# Designing a nanobody against HxsD

The target is HxsD, a His-Xaa-Ser system protein from Tistrella; the sequence here may be a single domain of it.

Target sequence: MPSPASKIATTVEPEQLLRLDIAYPAEAVLHTAYEMAADALIWLVPDAPEDTRLVAFARRLPDGVPVDAALIARFLERLTDQSLRVMLRDRTAGMRDAVFRTAMAALIPG

Starting nanobody (VHH), 120 residues: EVQVVESGGGLVQPGGSLRLSCAASGFSFSTGFVSLGWYRQAPGNQHERVAIIVAGGGTNYPDSVKGRFTISRDNAKNTGYLQMNSLKSEDTAVYYCAATLLGSTATQYWGQGTQVTVSS

Co-folded model of the target and the binder:
Amino acid sequence: MPSPASKIATTVEPEQLLRLDIAYPAEAVLHTAYEMAADALIWLVPDAPEDTRLVAFARRLPDGVPVDAALIARFLERLTDQSLRVMLRDRTAGMRDAVFRTAMAALIPG
Amino acid sequence: EVQVVESGGGLVQPGGSLRLSCAASGFSFSTGFVSLGWYRQAPGNQHERVAIIVAGGGTNYPDSVKGRFTISRDNAKNTGYLQMNSLKSEDTAVYYCAATLLGSTATQYWGQGTQVTVSS
Repeated sequence: MPSPASKIATTVEPEQLLRLDIAYPAEAVLHTAYEMAADALIWLVPDAPEDTRLVAFARRLPDGVPVDAALIARFLERLTDQSLRVMLRDRTAGMRDAVFRTAMAALIPG
Repeated sequence: EVQVVESGGGLVQPGGSLRLSCAASGFSFSTGFVSLGWYRQAPGNQHERVAIIVAGGGTNYPDSVKGRFTISRDNAKNTGYLQMNSLKSEDTAVYYCAATLLGSTATQYWGQGTQVTVSS
């Protein structure tokens, strides 16, 4: 916990990791993370393995509500909407169905 | 060295206003994925989120301050602000600024806090 007398940098450990198929646009992942910024720290981990994206989740406050499966489910729901918007803009026909199936399979307990 | 420093706290009457500042050094708001948050803690209570502003400009507030508090940032001055209007006694707390820098990891830099007291 930060204190009045301390200027402390804290590296935030992920509480949960979500593995996604690379077909999810990075733009959609980042937009979804921004939309949910009040609920948690959410960021895209670089150098994820083998055709995946790795999304990290952590609480914003050390004494706050832990990241749970319900938050990750809300993230996936919003990510699906954002991915559709990006794919329609980019006219990436055919990818929408694969994205839905892969997202539902991709939860990783932290 | 990366740090953030709060200022602008003080004593104010109910119904009054204050503007808090959060000055950052050792990094630039303009270089990417920085979010700023204001948090407060009264004695005996947990920290409460008061406002968040993300790199893209989106903001979020809890119902307890919505409509009364406004977070903003001036990237050229490397400074964030919290405008607090219509202050109430329950707003009395130490207010903290936190910058979150997203890179290969997420790192939060917390200030030491500034006292806000709302009293007759």

The site on the target includes strands (Ala9 to Val12, Leu41 and Trp43), a helical surface (Leu30, Tyr34, Ala37 and Ala38) and loops (Val45 to Asp47, Arg60 to Asp63). The binder's CDR3 lies along the strands, and its CDR2 faces the helical surface. Numbering runs sequentially along each chain and follows no antibody scheme.

Nothing here has been assayed: structures and effects on binding are all model predictions.

## CDR1 and the target's Arg60

Round 1. What is the predicted effect of S35E on binding?

Result: Positive, and strongly so. In CDR1, Ser35 only grazes target Arg60, whereas Glu35 forms a salt bridge with it. Glutamate's longer reach and negative charge probably account for the gain. Binder Leu102 also picks up a contact with target Leu41. This variant becomes the current lead.

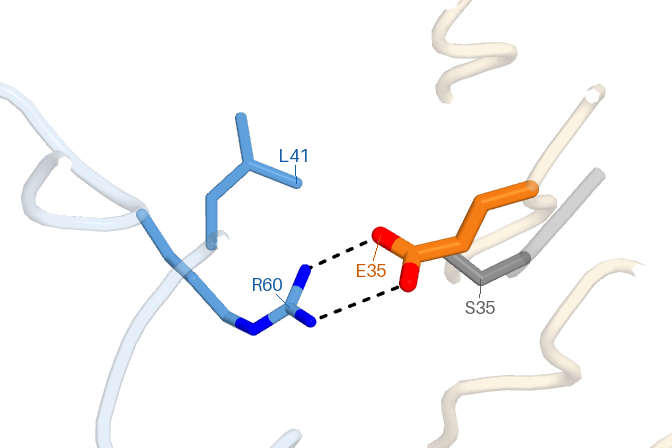
S35E beside target Leu41 and Arg60, with the old side chain in gray, the new one in orange and target residues in blue. Throughout, dashed lines are the polar contacts of just the one model drawn; a bond that most other predictions lack is treated as absent in the text.

## CDR3 along the target's strands

Round 2. What is the net effect when the current lead takes on L102F?

Result: A net gain in predicted binding. Both side chains rest against target Leu41 and Trp43, but the broad phenyl ring plausibly covers this hydrophobic patch better. Binder Ile52 meanwhile moves from target Arg60 to Ala37. The change is kept.

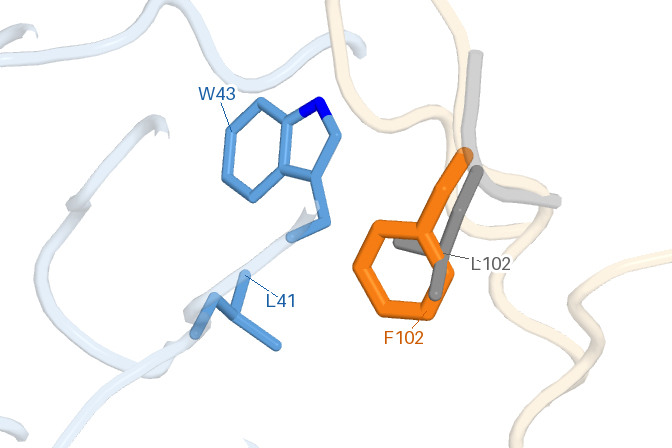
L102F beside target Leu41 and Trp43.

Round 3. Will the target be bound less tightly after S104I?

Result: No, about equally tightly, the model predicts. Like serine, isoleucine only skims target Pro14, Trp43, Val45 and Pro46, so its extra hydrophobic surface seems to go unused. The lead keeps Ser104.

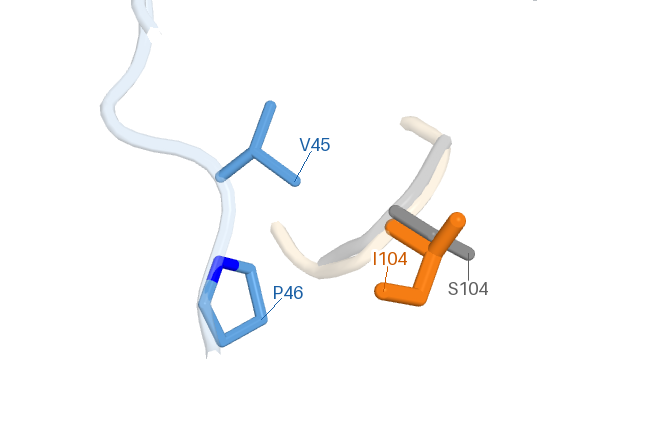
S104I near target Val45 and Pro46.

Round 4. We need a binder at least as good as the current lead. Does Y109H clear that bar?

Result: No, it is predicted to fall far short. Either ring lies against target Ala9. In the binder's framework, Tyr39 and His47 shift from target Pro62 to Leu61, Tyr39 gains a hydrogen bond to target Arg60, and binder Arg49 leaves that like charge. These contacts do not explain so large a loss. Tyr109 stays.

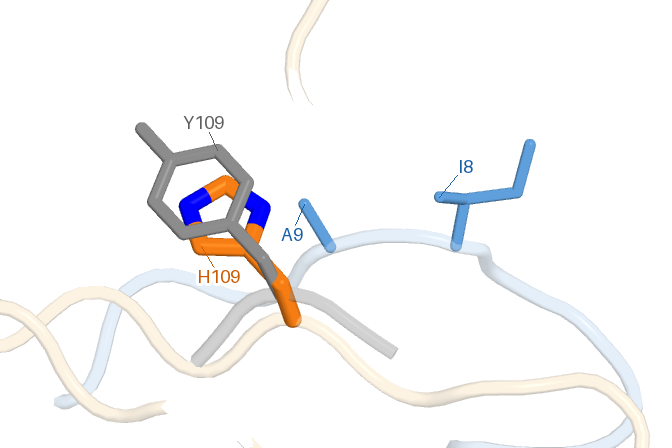
Y109H beside target Ile8 and Ala9.

Round 5. Were the binder to carry A106M, how would it fare?

Result: Far worse than the current lead, by prediction. Binder Ala106 makes a backbone-to-backbone hydrogen bond with target Val12 and sits against target Trp43. Methionine keeps both and adds packing with target Val12 and Leu41, while binder Ile52 regains target Arg60. More contact need not mean a better fit: the paired backbones probably leave little room for a long side chain. The change is dropped.

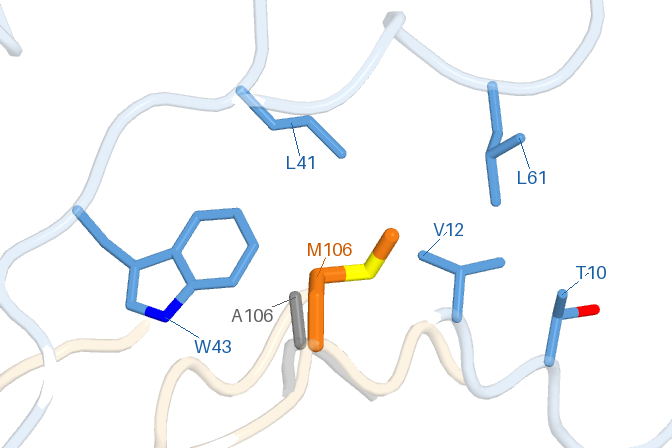
A106M among target Thr10, Val12, Leu41, Trp43 and Leu61.

Round 6. What is the predicted effect of F102Y, G103I and T105S together?

Result: Negative, by a wide margin. Binder Tyr102 still covers target Leu41 and Trp43. Ile103, however, loses the backbone hydrogen bond that glycine makes to target Trp43, and Ser105 gives up threonine's packing against target Thr11. Binder Ser104 takes over a backbone bond to Trp43, and Ile52 touches target Arg60. The loop may be seated less well, though no single change can be blamed. None is kept.

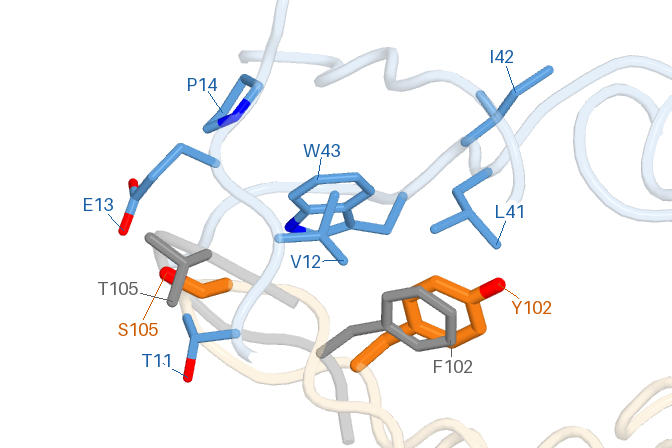
T105S and F102Y with target Thr11 to Pro14 and Leu41 to Trp43.

Round 7. What is the net effect of altering the current lead by Y109I?

Result: Essentially no net effect on computed binding. Tyrosine leans on target Ala9, while isoleucine just brushes Ile8 and Ala9. The aromatic ring therefore looks dispensable, and histidine's trouble may lie in its polarity. The lead is unchanged.

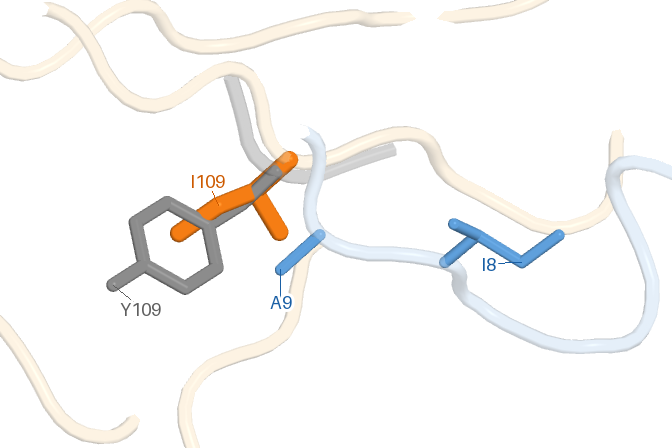
Y109I beside target Ile8 and Ala9.

Round 8. Will the target be held less tightly after A106L?

Result: Yes, far less tightly, according to the model. Alanine pairs with the backbone of target Val12 and touches Trp43, but the leucine variant cannot be placed reliably, so its contacts are unknown. Crowding would fit both this result and that for methionine. Ala106 stays.

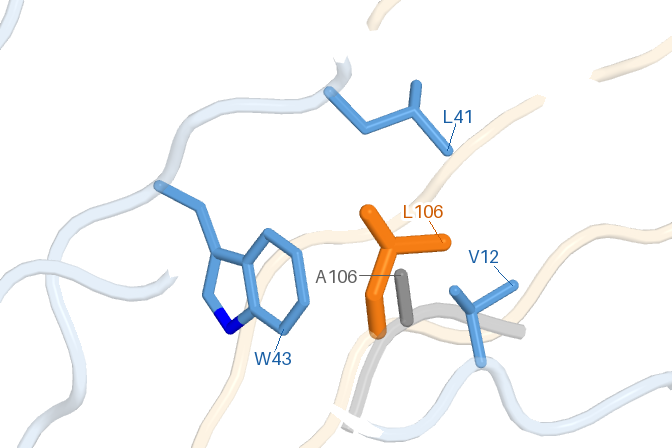
A106L with target Val12, Leu41 and Trp43.

## CDR1 at the helical surface

Round 9. Is the F33M variant at least as good as the current lead?

Result: Yes, it roughly matches it in predicted binding. Phenylalanine contacts target Leu30, and methionine contacts target Tyr34 instead. One hydrophobic contact appears to replace another of similar worth. The lead retains Phe33.

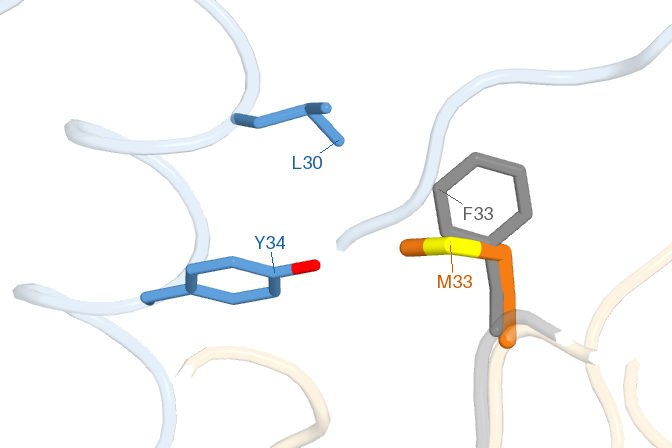
F33M with target Leu30 and Tyr34.

## CDR3 and the neighbouring loops

Round 10. How would a binder carrying T100V, S104H and T105V fare?

Result: Better than the current lead, the model suggests. Binder Thr100 has no stable partner in the lead, and valine there lightly touches target Leu41. His104 settles against target Pro46, which serine only skims. Val105 keeps the contact with target Thr11 and adds Glu13. Broader packing along CDR3 may explain the gain, but the credit cannot be divided. All three changes enter the lead.

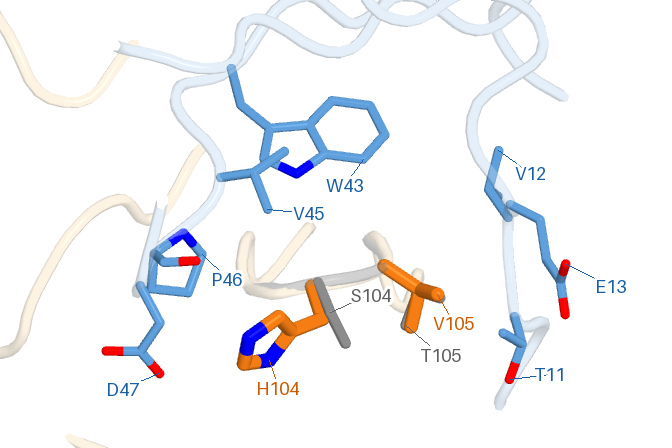
T105V and S104H with target Thr11 to Glu13, Trp43 and Val45 to Asp47.

Round 11. What is the predicted effect of E35D, F102L and G103T?

Result: Negative, and heavily so. Binder Asp35 preserves the salt bridge to target Arg60, and Thr103 the backbone bond to target Trp43. Leu102 keeps Trp43 but loses target Leu41. Elsewhere, binder Val100 and His104 gain packing with target Leu41 and Val45 respectively, while Ala55 loses target Tyr34. Undoing round 2 probably contributes, although the other changes may matter too. All are discarded.

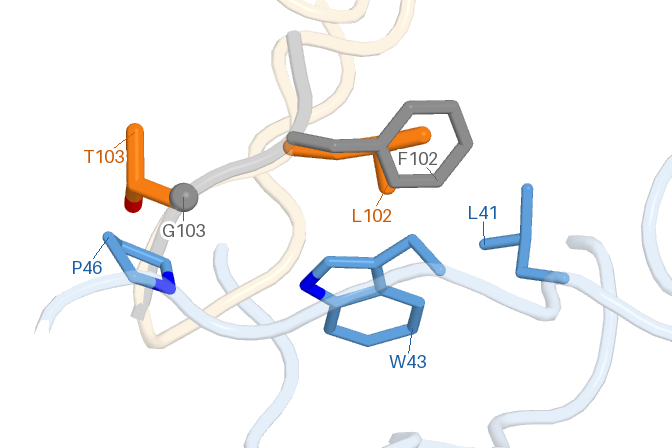
G103T and F102L with target Leu41, Trp43 and Pro46.

Round 12. What is the net effect of adding G56T, G103F and H104R to the current lead?

Result: A net loss in modelled binding. In CDR2, Thr56 meets target Tyr34 more fully than glycine, while binder Ala55 loses it. Phe103 keeps the backbone bond to target Trp43 and reaches Pro46, and Arg104 trades Pro46 for a salt bridge with target Asp47. Binder Tyr39 also hydrogen-bonds to target Arg60. These mostly attractive contacts leave the loss unexplained. The lead stands.

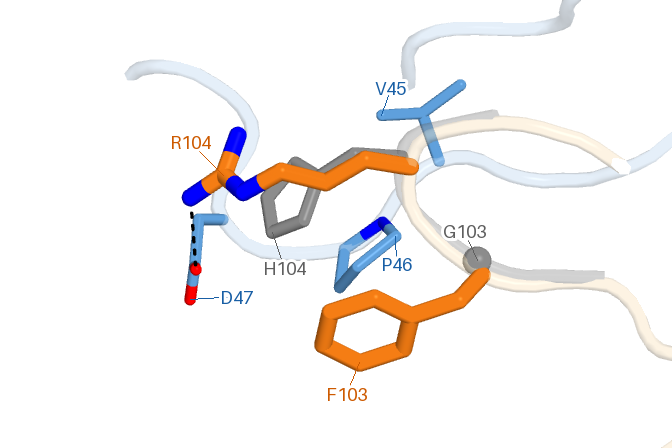
H104R and G103F beside target Val45, Pro46 and Asp47.

Round 13. Will the target be bound less tightly after A106V?

Result: Yes, binding is predicted to be much weaker. Valine retains alanine's backbone bond to target Val12 and its contact with Trp43, and adds packing against Val12. The framework also shifts along the target loop from Arg60 to Asp63. Even two extra methyl groups seem too much for this space, so the lead keeps alanine.

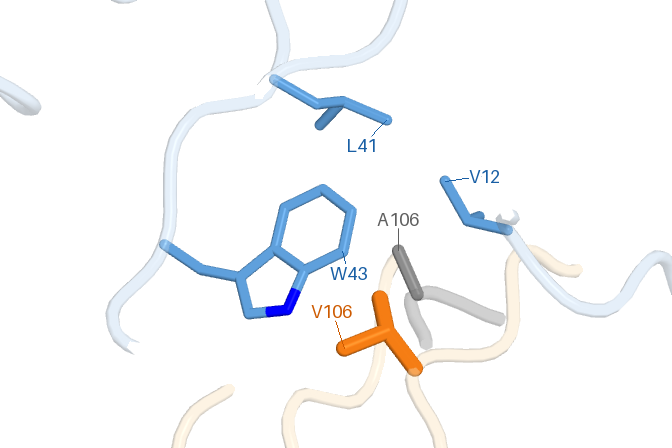
A106V among target Val12, Leu41 and Trp43.

## CDR2 and the wider interface

Round 14. The bar is the current lead. Does a variant with I52P, G56K and F102M clear it?

Result: No, its computed binding falls far short. Binder Pro52 loses isoleucine's contact with target Ala37, and neighbouring Ile53 moves onto target Ala37 and Arg60. Lys56, like glycine, hardly reaches target Tyr34, and Met102 holds target Trp43 without Leu41. Binder Ala55 and Asn60 lose target Tyr34 and Ala38 respectively. Proline may distort CDR2, but its effect is not isolated. Nothing carries forward.

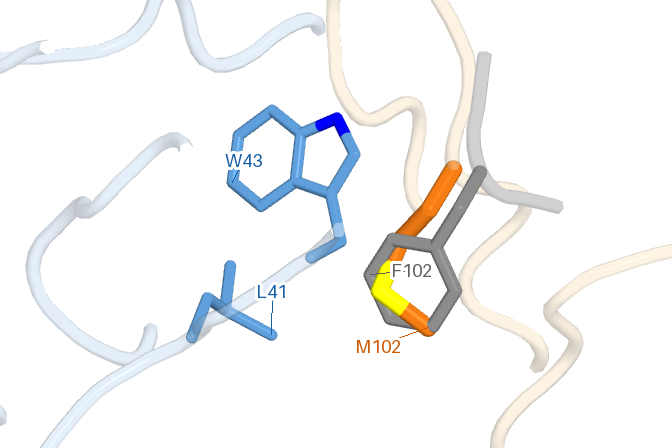
F102M beside target Leu41 and Trp43.

Round 15. Were the binder to carry I52Q, how would it compare?

Result: It is expected to be on par with the current lead. Glutamine keeps isoleucine's packing against target Ala37 and adds a hydrogen bond to that residue's backbone. The bond may only repay the cost of taking a polar amide out of water. Ile52 stays.

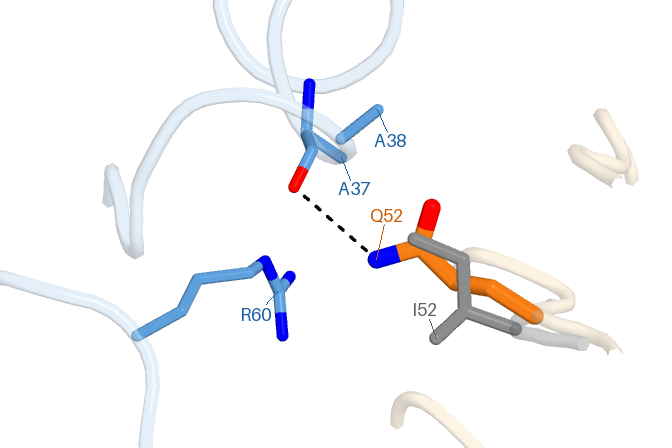
I52Q with target Ala37, Ala38 and Arg60.

Round 16. What is the predicted effect of V54Y, A55L and Y109N?

Result: Negative. Binder Val54 rests on target Tyr34, whereas Tyr54 lies across target Ala37, Ala38 and Arg60, apparently displacing binder Ile52 and Asn60. Leu55 keeps alanine's contact with target Tyr34. In CDR3, Asn109 makes only glancing contact with target Ile8 and Ala9. Either the CDR2 rearrangement or polarity at 109 could be responsible. The changes are set aside.

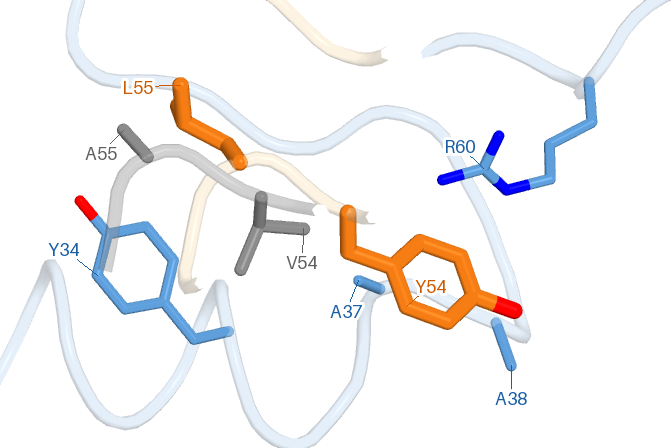
V54Y and A55L with target Tyr34, Ala37, Ala38 and Arg60.

Round 17. What is the net effect when the current lead takes on E35W, G103L and A106Y?

Result: A large net loss in predicted binding. The nanobody docks differently. Trp35 meets target Glu77 and Thr80 in place of the Arg60 salt bridge, and Leu103 loses the bond to target Trp43 without finding a stable partner. Tyr106 leaves target Val12 and Trp43 to contact Leu18 and Leu76 and pair with the backbone of Arg19 and Asp21. Added bulk at three contact points probably disfavors the original pose. The lead is unchanged.

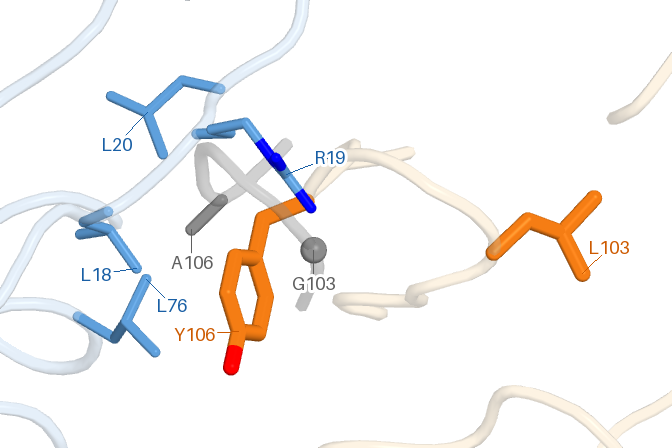
A106Y and G103L with target Leu18, Arg19, Leu20 and Leu76, the old binder laid onto the new pose.

## The whole interface

The best design is the lead from round 10. It carries S35E, T100V, L102F, S104H and T105V, has a confidently modelled interface, and is predicted to bind far better than the starting nanobody.

Final sequence: EVQVVESGGGLVQPGGSLRLSCAASGFSFSTGFVELGWYRQAPGNQHERVAIIVAGGGTNYPDSVKGRFTISRDNAKNTGYLQMNSLKSEDTAVYYCAAVLFGHVATQYWGQGTQVTVSS

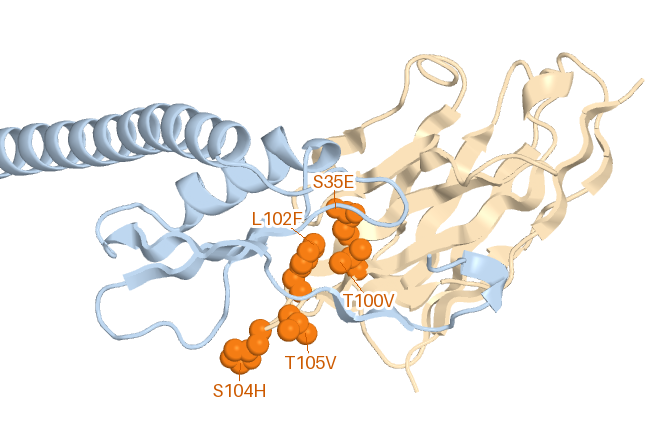
The final complex, with the target in pale blue, the binder in pale orange and side chains that differ from the start as orange spheres.

The predictions favor glutamate at binder position 35, paired with target Arg60, and phenylalanine at 102, covering target Leu41 and Trp43. Each is supported by a single change. They also favor a CDR3 that hugs the target's strand: binder Ala106, Gln108 and framework Trp110 pair with the backbone of target Val12, Thr10 and Ile8. Alanine is the best residue tried at 106, where valine, leucine and methionine are each predicted to be far worse.

Binder Val100, His104 and Val105 are favored as a set. Gly103 is the safer choice, since every variant replacing it loses ground, although always alongside other changes. There is more latitude at 33, 52 and 109, which accept methionine, glutamine and isoleucine respectively.

The predictions argue against bulk at 106, histidine at 109, and trusting a new contact for its own sake. Extra packing, a hydrogen bond and even a salt bridge all appear in variants with no predicted gain.